# Side-chain swaps in a minibinder against Complement C1q-like protein 4

Target, Complement C1q-like protein 4 from Sparus aurata: MIMFYFMVDKVMFTAVAAQGGNFGPFPTNRTLKFDTIITNVGGGYDNTSGEFTAPLTGVYYFTFSYEAKEDNKSGLSLMKNSSVIVKGADNNKKGEYLTDNGGNSAILQLQSGDKVSVQLPANHCVWTADNTTSFSGFLIAK

Starting binder, 65 residues: SPFLAGLSEAERWAALIEELQALADEANRTGKMSLAEVRAEAERLMREYGFTEKSNYSFEVKEVN

A model of the two together, with the target as the first chain:
């Protein structure tokens, strides 16, 4: 019996959070879903769960950026499975109308099936309009 | 090809997958194509759909027991 097997050589994504307005605050940690796909080659990012699943064991690059709004504690954590890897955090003063950006990046060795996501810590907010809050990653090496 | 005009890379790939699966089904049903002949036709279709050896999407084709 003759069978085809279909393969994807590249794994890379960029997504933005576009729910509109502030995301948060919540009394518990929450996964931020980057609901608007810019790129999702290899299909590793799931915008309904907010999780990237490594389809291949390898070394990956991840980065996130967010807009920090006045009057709110802002920040995000890059998660590998249930572990915090790196964080971006900002504290805006009450009544101050300054917009600022935060973010961070990591290079991670992953096993196939490992999950990477961006978590909003409890009592934090980020902005989810104008494409100012984004998450990207790609496979560097197998 | 005018058929492929305006299709994204993912849409072209999805259309190609359907055609390659139909090729395998016909080859298995008739027994009239060797593995080498199926592979050669699949490579021709890959190029027709705008994919090369350097494209993100690829295939393997094998006989299985």
């Amino acid at each position: 019996m003759i069978m085809f097997y279909f393969m994807v050589d590249k794994v890379m994504f960029t997504a933005v959070a576009a729910q509109g307005g502030n995301f948060g605050p919540f009394p518990t940690n929450r996964t931020l879903k980057f609901d608007t796909i810019i790129t999702n080659v290899g299909g590793g990012y799931d915008n309904t769960s907010g999780e990237f699943t490594a389809p291949l064991t390898g070394v990956y690059y991840f980065t996130f950026s967010y807009e920090a709004k006045e009057d709110n504690k802002s920040g995000l954590s890059l998660m590998k499975n249930s572990s915090v890897i790196v964080k971006g955090a900002d504290n805006n003063k009450k009544g101050e109308y300054l917009t600022d950006n935060g973010g961070n990046s990591a290079i991670l060795q992953l096993q196939s099936g490992d999950k990477v996501s961006v978590q909003l810590p409890a009592n934090h907010c980020v902005w989810t309009a104008d494409n100012t809050t984004s998450f990207s990653g790609f496979l560097i090496a197998k | 090809s005018p058929f492929l005009a305006g299709l994204s890379e993912a849409e072209r790939w999805a259309a190609l997958i359907e055609e390659l699966q139909a090729l395998a089904d016909e080859a298995n049903r008739t027994g009239k194509m060797s593995l080498a002949e199926v592979r050669a036709e699949a490579e021709r279709l890959m190029r027709e759909y705008g994919f090369t050896e350097k494209s993100n999407y690829s295939f393997e084709v094998k006989e299985v027991n």

The site centres on the target's N-terminal strand, Met1 to Val8, and the loop just after it. The starting binder lays its own strand alongside, pairing through backbone hydrogen bonds from Ser58, Glu60, Lys62 and Val64. That strand and the binder's two helices together cover the hydrophobic side chains of target Ile2, Phe4, Phe6 and Val8.

All structures and binding effects described here are computed predictions, not laboratory measurements. Each mutant makes one swap in the binder and is compared with the best design so far, initially the starting sequence.

## Val64Leu

What follows when Val64, at the end of the binder's strand, grows into leucine?

Result: Predicted binding is about the same, and valine stays. Leucine keeps the backbone hydrogen bond to target Met1 and still touches Met3, but stops packing against Met1. Elsewhere, binder Glu11 comes near the like-charged target Glu51.

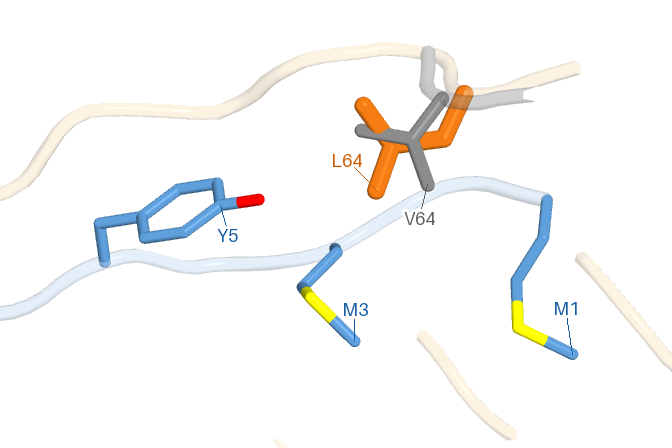
Val64Leu is shown with the old side chain in gray, the new one in orange, and target Met1, Met3 and Tyr5 in blue. These views use one predicted model apiece and draw its polar contacts as dashes; the text goes by what most predictions agree on, which may be fewer bonds.

## Leu20Arg

How does arginine fare in place of Leu20, in the binder's first helix?

Result: The mutant is predicted to bind worse and is dropped. Leucine rests against target Phe4 and Phe6, whereas the arginine mutant cannot be placed reliably on the target. Burying a charge against these nonpolar rings is probably costly.

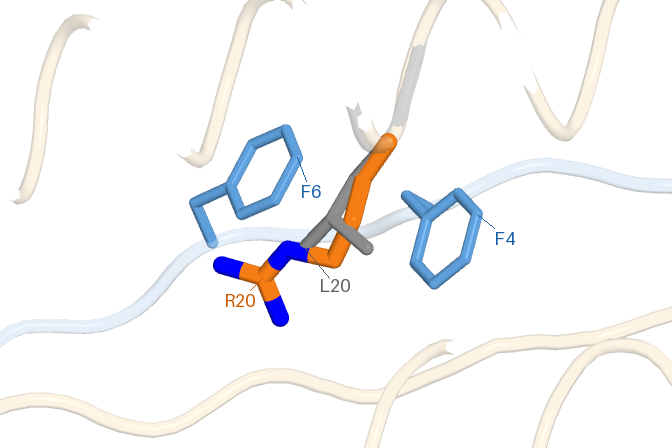
Leu20Arg is shown beside target Phe4 and Phe6.

## Lys54Trp

What does tryptophan do at Lys54, in the loop before the binder's strand?

Result: The predicted effect is negative, so lysine remains. Lys54 has no lasting contact with the target, yet with tryptophan the whole binding arrangement becomes uncertain. No lost lysine contact explains this, although the bulky ring may disturb the loop.

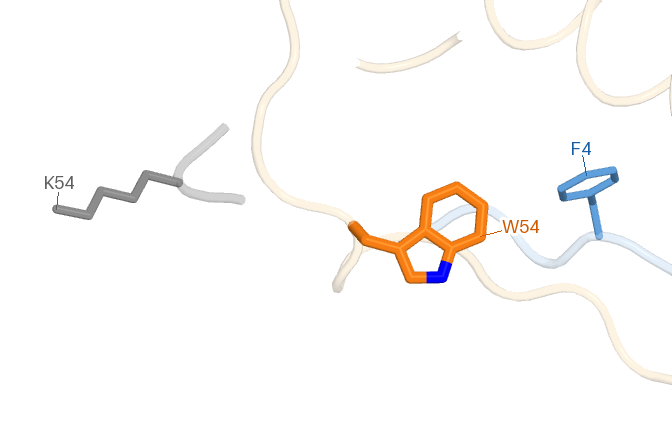
Lys54Trp appears with target Phe4.

## Trp13Met

What happens when flexible methionine replaces Trp13 in the binder's first helix?

Result: Predicted binding is weaker, and the swap is set aside. Tryptophan lies against target Phe6, and without it no dependable model of the complex emerges. Methionine is also hydrophobic, which suggests that a flat, rigid ring matters here.

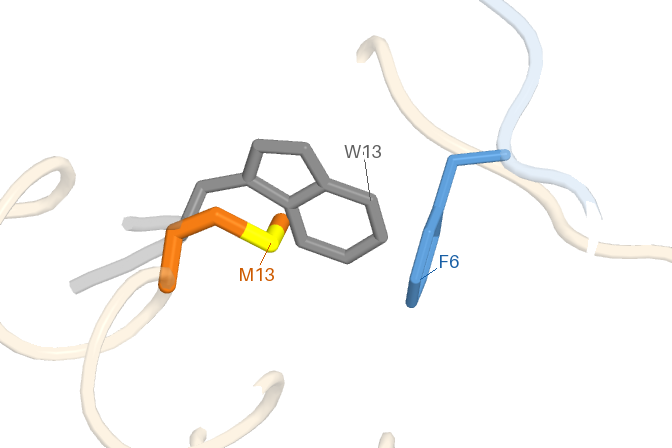
Trp13Met is drawn next to target Phe6.

## Tyr57Asn

How does the binder respond to a smaller, polar asparagine at Tyr57, where its strand begins?

Result: The mutant is expected to bind about equally well, and tyrosine stays. Tyr57 packs against target Val8, while asparagine only grazes Met7 and Val8. That packing seems to contribute little in this design.

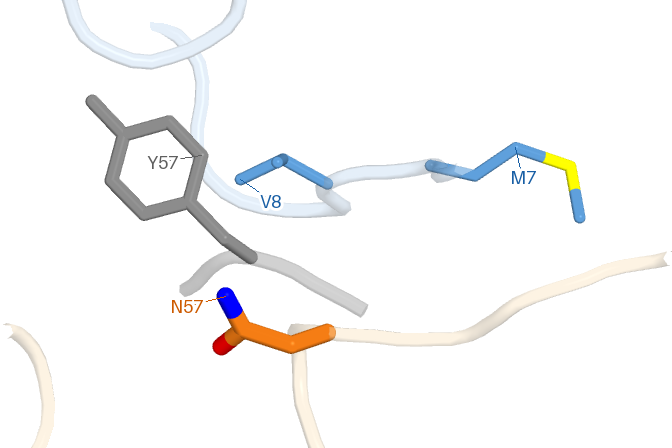
Tyr57Asn is shown with target Met7 and Val8.

## Lys54Ser

What is the effect of shortening the binder's loop residue Lys54 to serine?

Result: The predicted effect is neutral, and the swap is not adopted. Neither side chain settles against the target. Since lysine's charge appears dispensable, the earlier result with tryptophan more likely reflects its bulk or hydrophobicity.

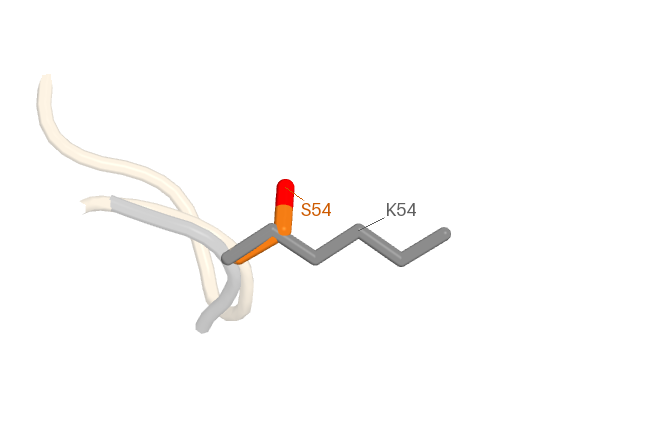
Lys54Ser is shown with no target residue near enough to draw.

## Gln21Asn

What comes of trimming Gln21, in the binder's first helix, to asparagine?

Result: This mutant is predicted to bind better and becomes the best design so far. Glutamine only brushes target Phe6, but asparagine packs against it. Both carry an amide, so the gain plausibly comes from the shorter side chain fitting more neatly beside the ring.

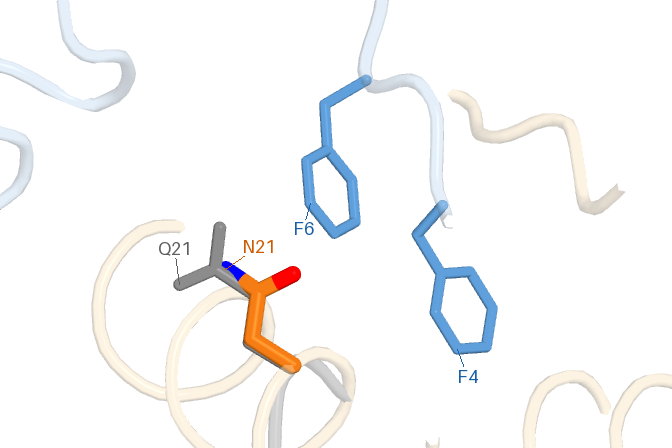
Gln21Asn appears alongside target Phe4 and Phe6.

## Glu60Arg

What happens when arginine reverses the charge of Glu60, midway along the binder's strand?

Result: Predicted binding is much weaker, so glutamate stays. Glu60 pairs its backbone with target Tyr5 and leans on Met7. With arginine, no bound position is predicted with confidence, and either the positive charge or the extra length could be responsible.

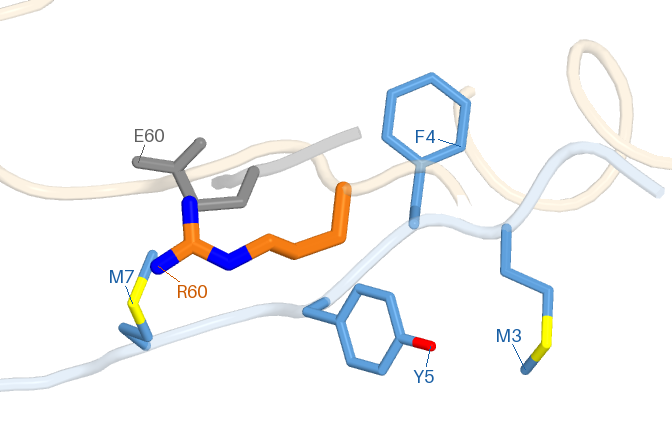
Glu60Arg is drawn with target Met3, Phe4, Tyr5 and Met7.

## Glu53Ser

How does serine fare in place of Glu53, in the loop before the binder's strand?

Result: The predicted effect is large and positive, and Ser53 joins Asn21 in the best design so far. Neither glutamate nor serine touches the target consistently, so contacts at this position do not explain the gain. A smaller, uncharged residue might let the loop position the strand more favorably.

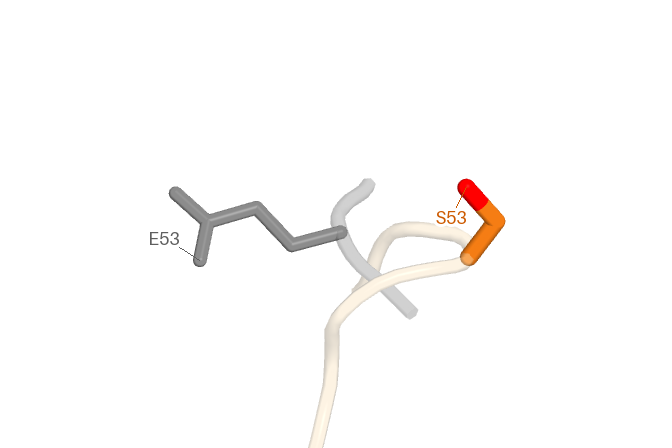
Glu53Ser is shown without target residues, as none lies close enough.

## Glu60Trp

What does a large aromatic tryptophan do at the binder's strand position Glu60?

Result: The mutant is expected to be a much weaker binder and is discarded. Tryptophan preserves the backbone bond to target Tyr5 and the packing on Met7, and binder Asn56 gains packing against target Lys10.

The losses lie elsewhere. In the best design so far, binder Ala10 forms a backbone hydrogen bond with target Gly43 and sits against Thr53 and Pro55. These contacts vanish, suggesting that a swap in the strand can alter how the first helix is seated.

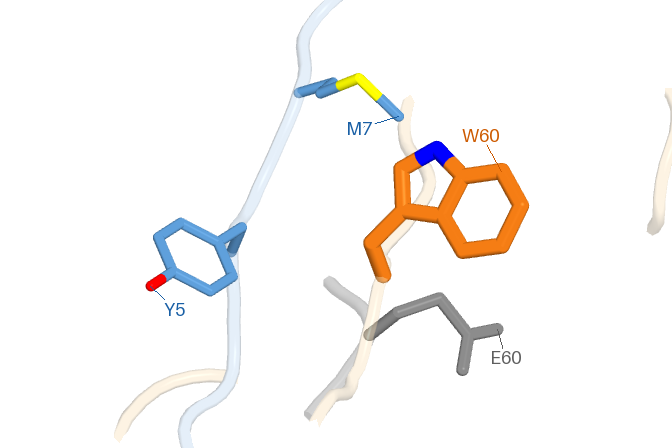
Glu60Trp is shown beside target Tyr5 and Met7.

## Asn21Val

What follows when hydrophobic valine replaces Asn21 in the binder's first helix?

Result: The mutant is predicted to bind far worse, and asparagine is retained. Both residues pack against target Phe6, but with valine, binder Ala10 loses its backbone bond to target Gly43. Valine branches close to the backbone, which may shift the helix enough to break that distant bond.

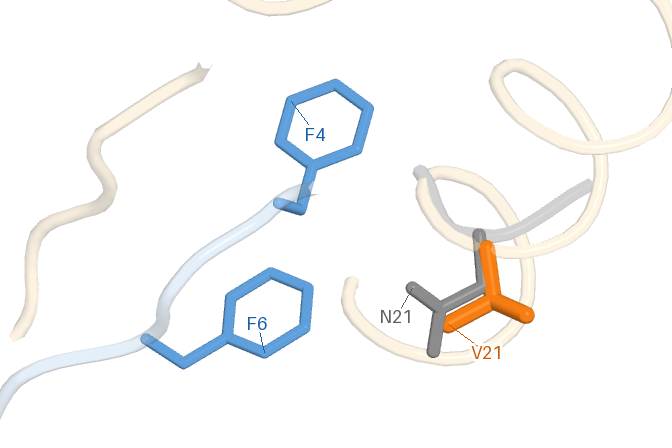
Asn21Val appears with target Phe4 and Phe6.

## Trp13Phe

How does phenylalanine compare with Trp13 in the binder's first helix?

Result: Predicted binding is stronger, and Phe13 is carried forward with Asn21 and Ser53. By this stage tryptophan touches target Pro55 and Leu56 as well as Phe6. Phenylalanine keeps these contacts, and binder Glu9 gains packing against target Gly43. The smaller ring may fill the same hydrophobic patch while letting the helix settle closer.

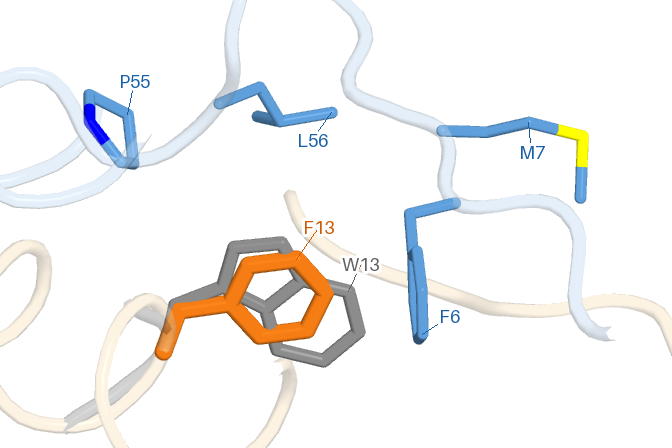
Trp13Phe is drawn among target Phe6, Met7, Pro55 and Leu56.

## Glu60His

What is the effect of histidine at Glu60 in the binder's strand?

Result: The predicted effect is strongly negative, so glutamate stays. Histidine holds the same contacts with target Tyr5 and Met7, and binder Asn56 adds a hydrogen bond to the backbone of target Asp9. However, binder Glu9 comes away from target Gly42 and Gly43.

Arginine, tryptophan and histidine all remove a negative charge and add bulk. Either change could matter, though Glu60 shows no salt bridge to the target.

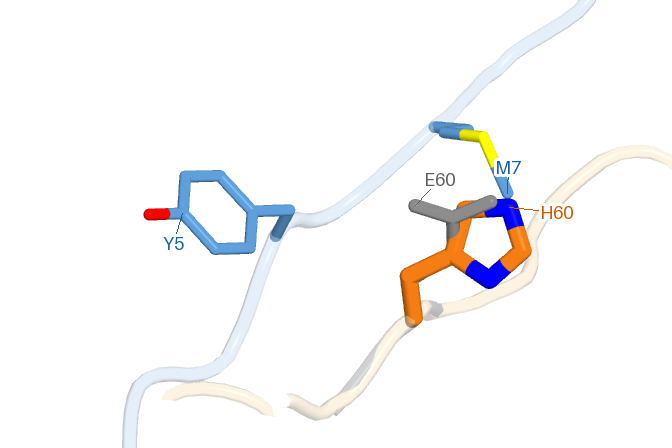
Glu60His is shown next to target Tyr5 and Met7.

## Phe13Arg

What happens when arginine takes the place of the binder's Phe13?

Result: A far weaker binder is expected, and phenylalanine remains. Its ring nestles among target Phe6, Pro55 and Leu56, whereas the arginine mutant has no reliably modelled binding mode. This nonpolar patch probably offers nothing to compensate for stripping water from a charged group.

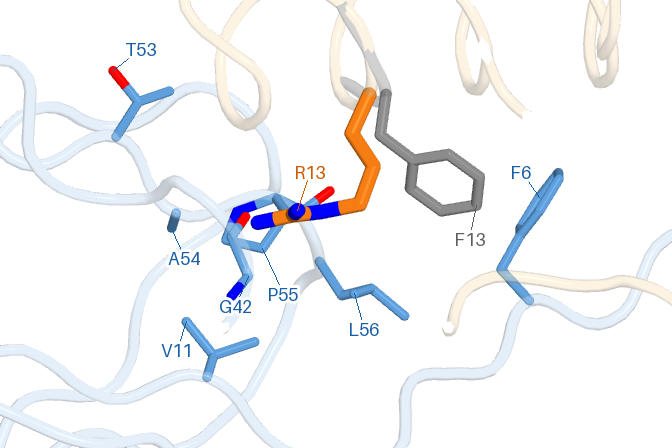
Phe13Arg appears with nearby target residues including Phe6, Pro55 and Leu56.

## Ala10Leu

How does the binder respond when Ala10, early in its first helix, grows into leucine?

Result: It is predicted to bind much worse, so alanine is kept. Leucine still touches target Thr53 and Pro55 but loses the backbone bond to Gly43. Binder Glu9 also leaves target Gly43, and binder Glu11 leaves target Thr53.

Glu11 does escape the like-charged target Asp46, and binder Asn56 gains contacts with target Asp9 and Lys10, but apparently neither compensates. The larger side chain likely props the helix away from the target.

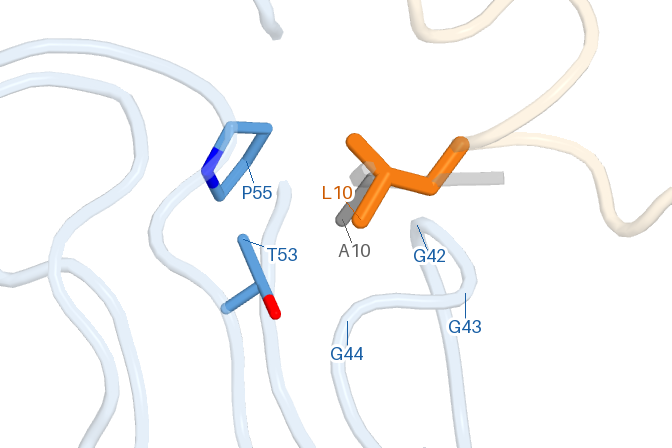
Ala10Leu is drawn with target Gly42, Gly43, Gly44, Thr53 and Pro55.

## Ala24Phe

What does phenylalanine do at Ala24, farther along the binder's first helix?

Result: Predicted binding is far weaker, and the swap is dropped. Alanine's methyl group lies against target Phe4, and with a ring in its place the binder's position becomes uncertain. The small residue probably leaves room that the target's own ring needs.

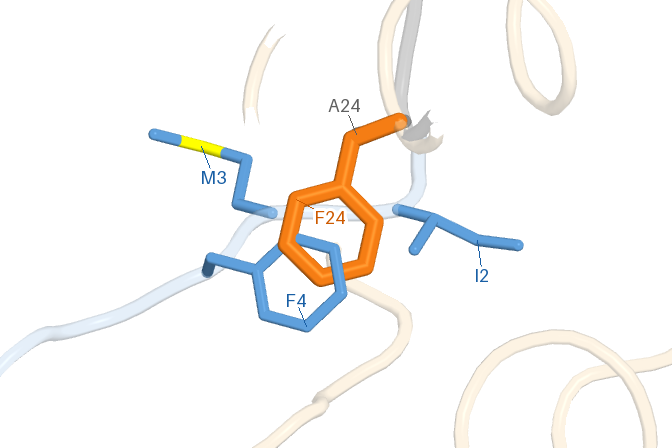
Ala24Phe is shown beside target Ile2, Met3 and Phe4.

## Phe59Leu

How does leucine compare with Phe59 in the binder's strand?

Result: The swap has a large negative predicted effect and is not kept. Phe59 contacts both target Phe4 and Phe6, while the leucine mutant yields no trustworthy bound structure. Leucine may lack the reach and flat face needed to span these rings.

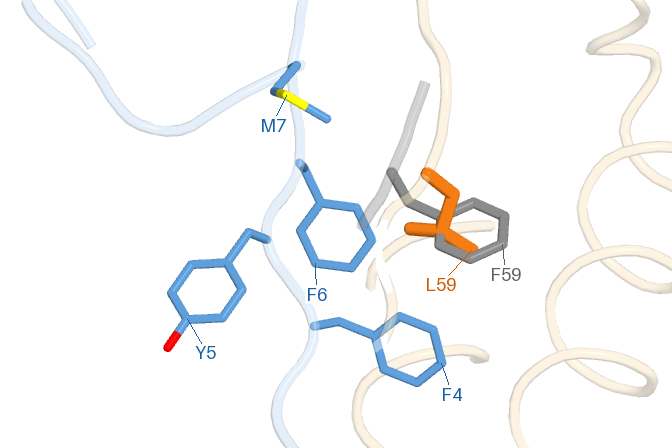
Phe59Leu appears with target Phe4, Tyr5, Phe6 and Met7.

## Phe13Leu

What comes of putting leucine at Phe13 in the binder's first helix?

Result: The mutant is expected to be a much weaker binder, so phenylalanine stays. Leucine reaches target Phe6 but not Pro55 or Leu56. Binder Glu9 loses its packing on target Gly42 and Gly43, and binder Ala10 loses its bond to that same Gly43.

New packing appears between binder Asn56 and target Asp9 and Lys10, and between binder Tyr57 and target Phe6, but seems insufficient. As with methionine, hydrophobicity alone appears not to replace a ring.

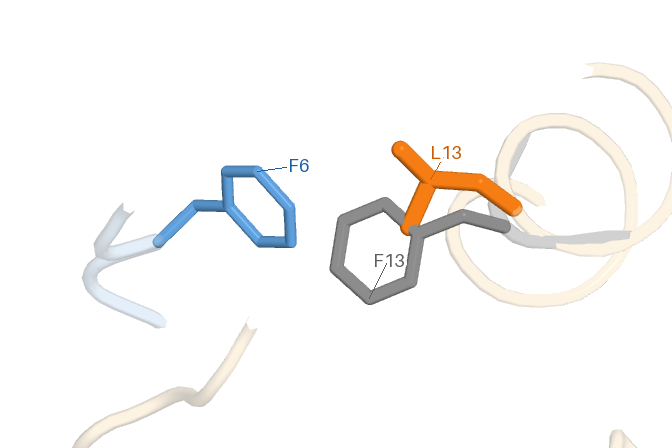
Phe13Leu is drawn next to target Phe6.

## The final design and what the target favors

The best design overall carries Trp13Phe, Gln21Asn and Glu53Ser, and it is predicted to bind far better than the start, with a confidently modelled interface.

Final sequence: SPFLAGLSEAERFAALIEELNALADEANRTGKMSLAEVRAEAERLMREYGFTSKSNYSFEVKEVN

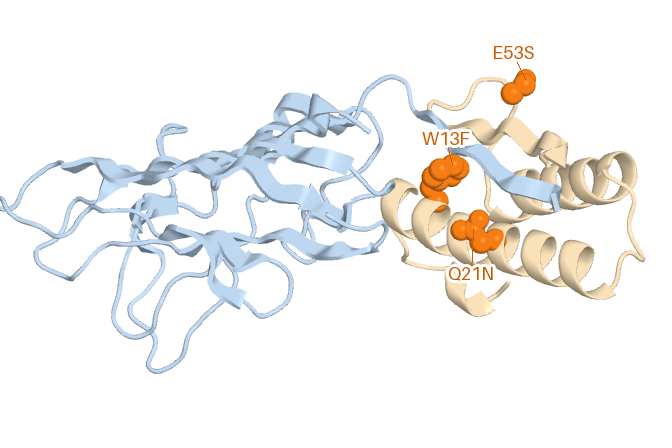
The whole complex is shown with the target in pale blue, the binder in pale orange, and the side chains that differ from the start as orange spheres.

The predictions favor a binder that pairs its strand with the target's N-terminal strand and surrounds target Phe4 and Phe6 with closely fitting side chains. On the binder, that means an aromatic Phe59, a hydrophobic Leu20, a small Ala24 and the short amide of Asn21. Binder Ile17, Leu23, Val38, Ala42 and Val61 complete this nonpolar surface, although none was varied.

They also favor seating the start of the first helix against the target's loops. Binder position 13 needs a ring, preferably phenylalanine, to bridge target Phe6, Pro55 and Leu56. Alanine suits binder position 10, whose backbone bond to target Gly43 disappears in several mutants with much weaker predicted binding. Glutamate at binder position 60 and serine at 53 are preferred for reasons their own contacts do not reveal.

Binder positions 54, 57 and 64 tolerate serine, asparagine and leucine respectively, at least in the starting design. The predictions argue against arginine at 13 or 20, non-aromatic replacements at 13 or 59, valine at 21, and added bulk at 10, 24, 54 or 60.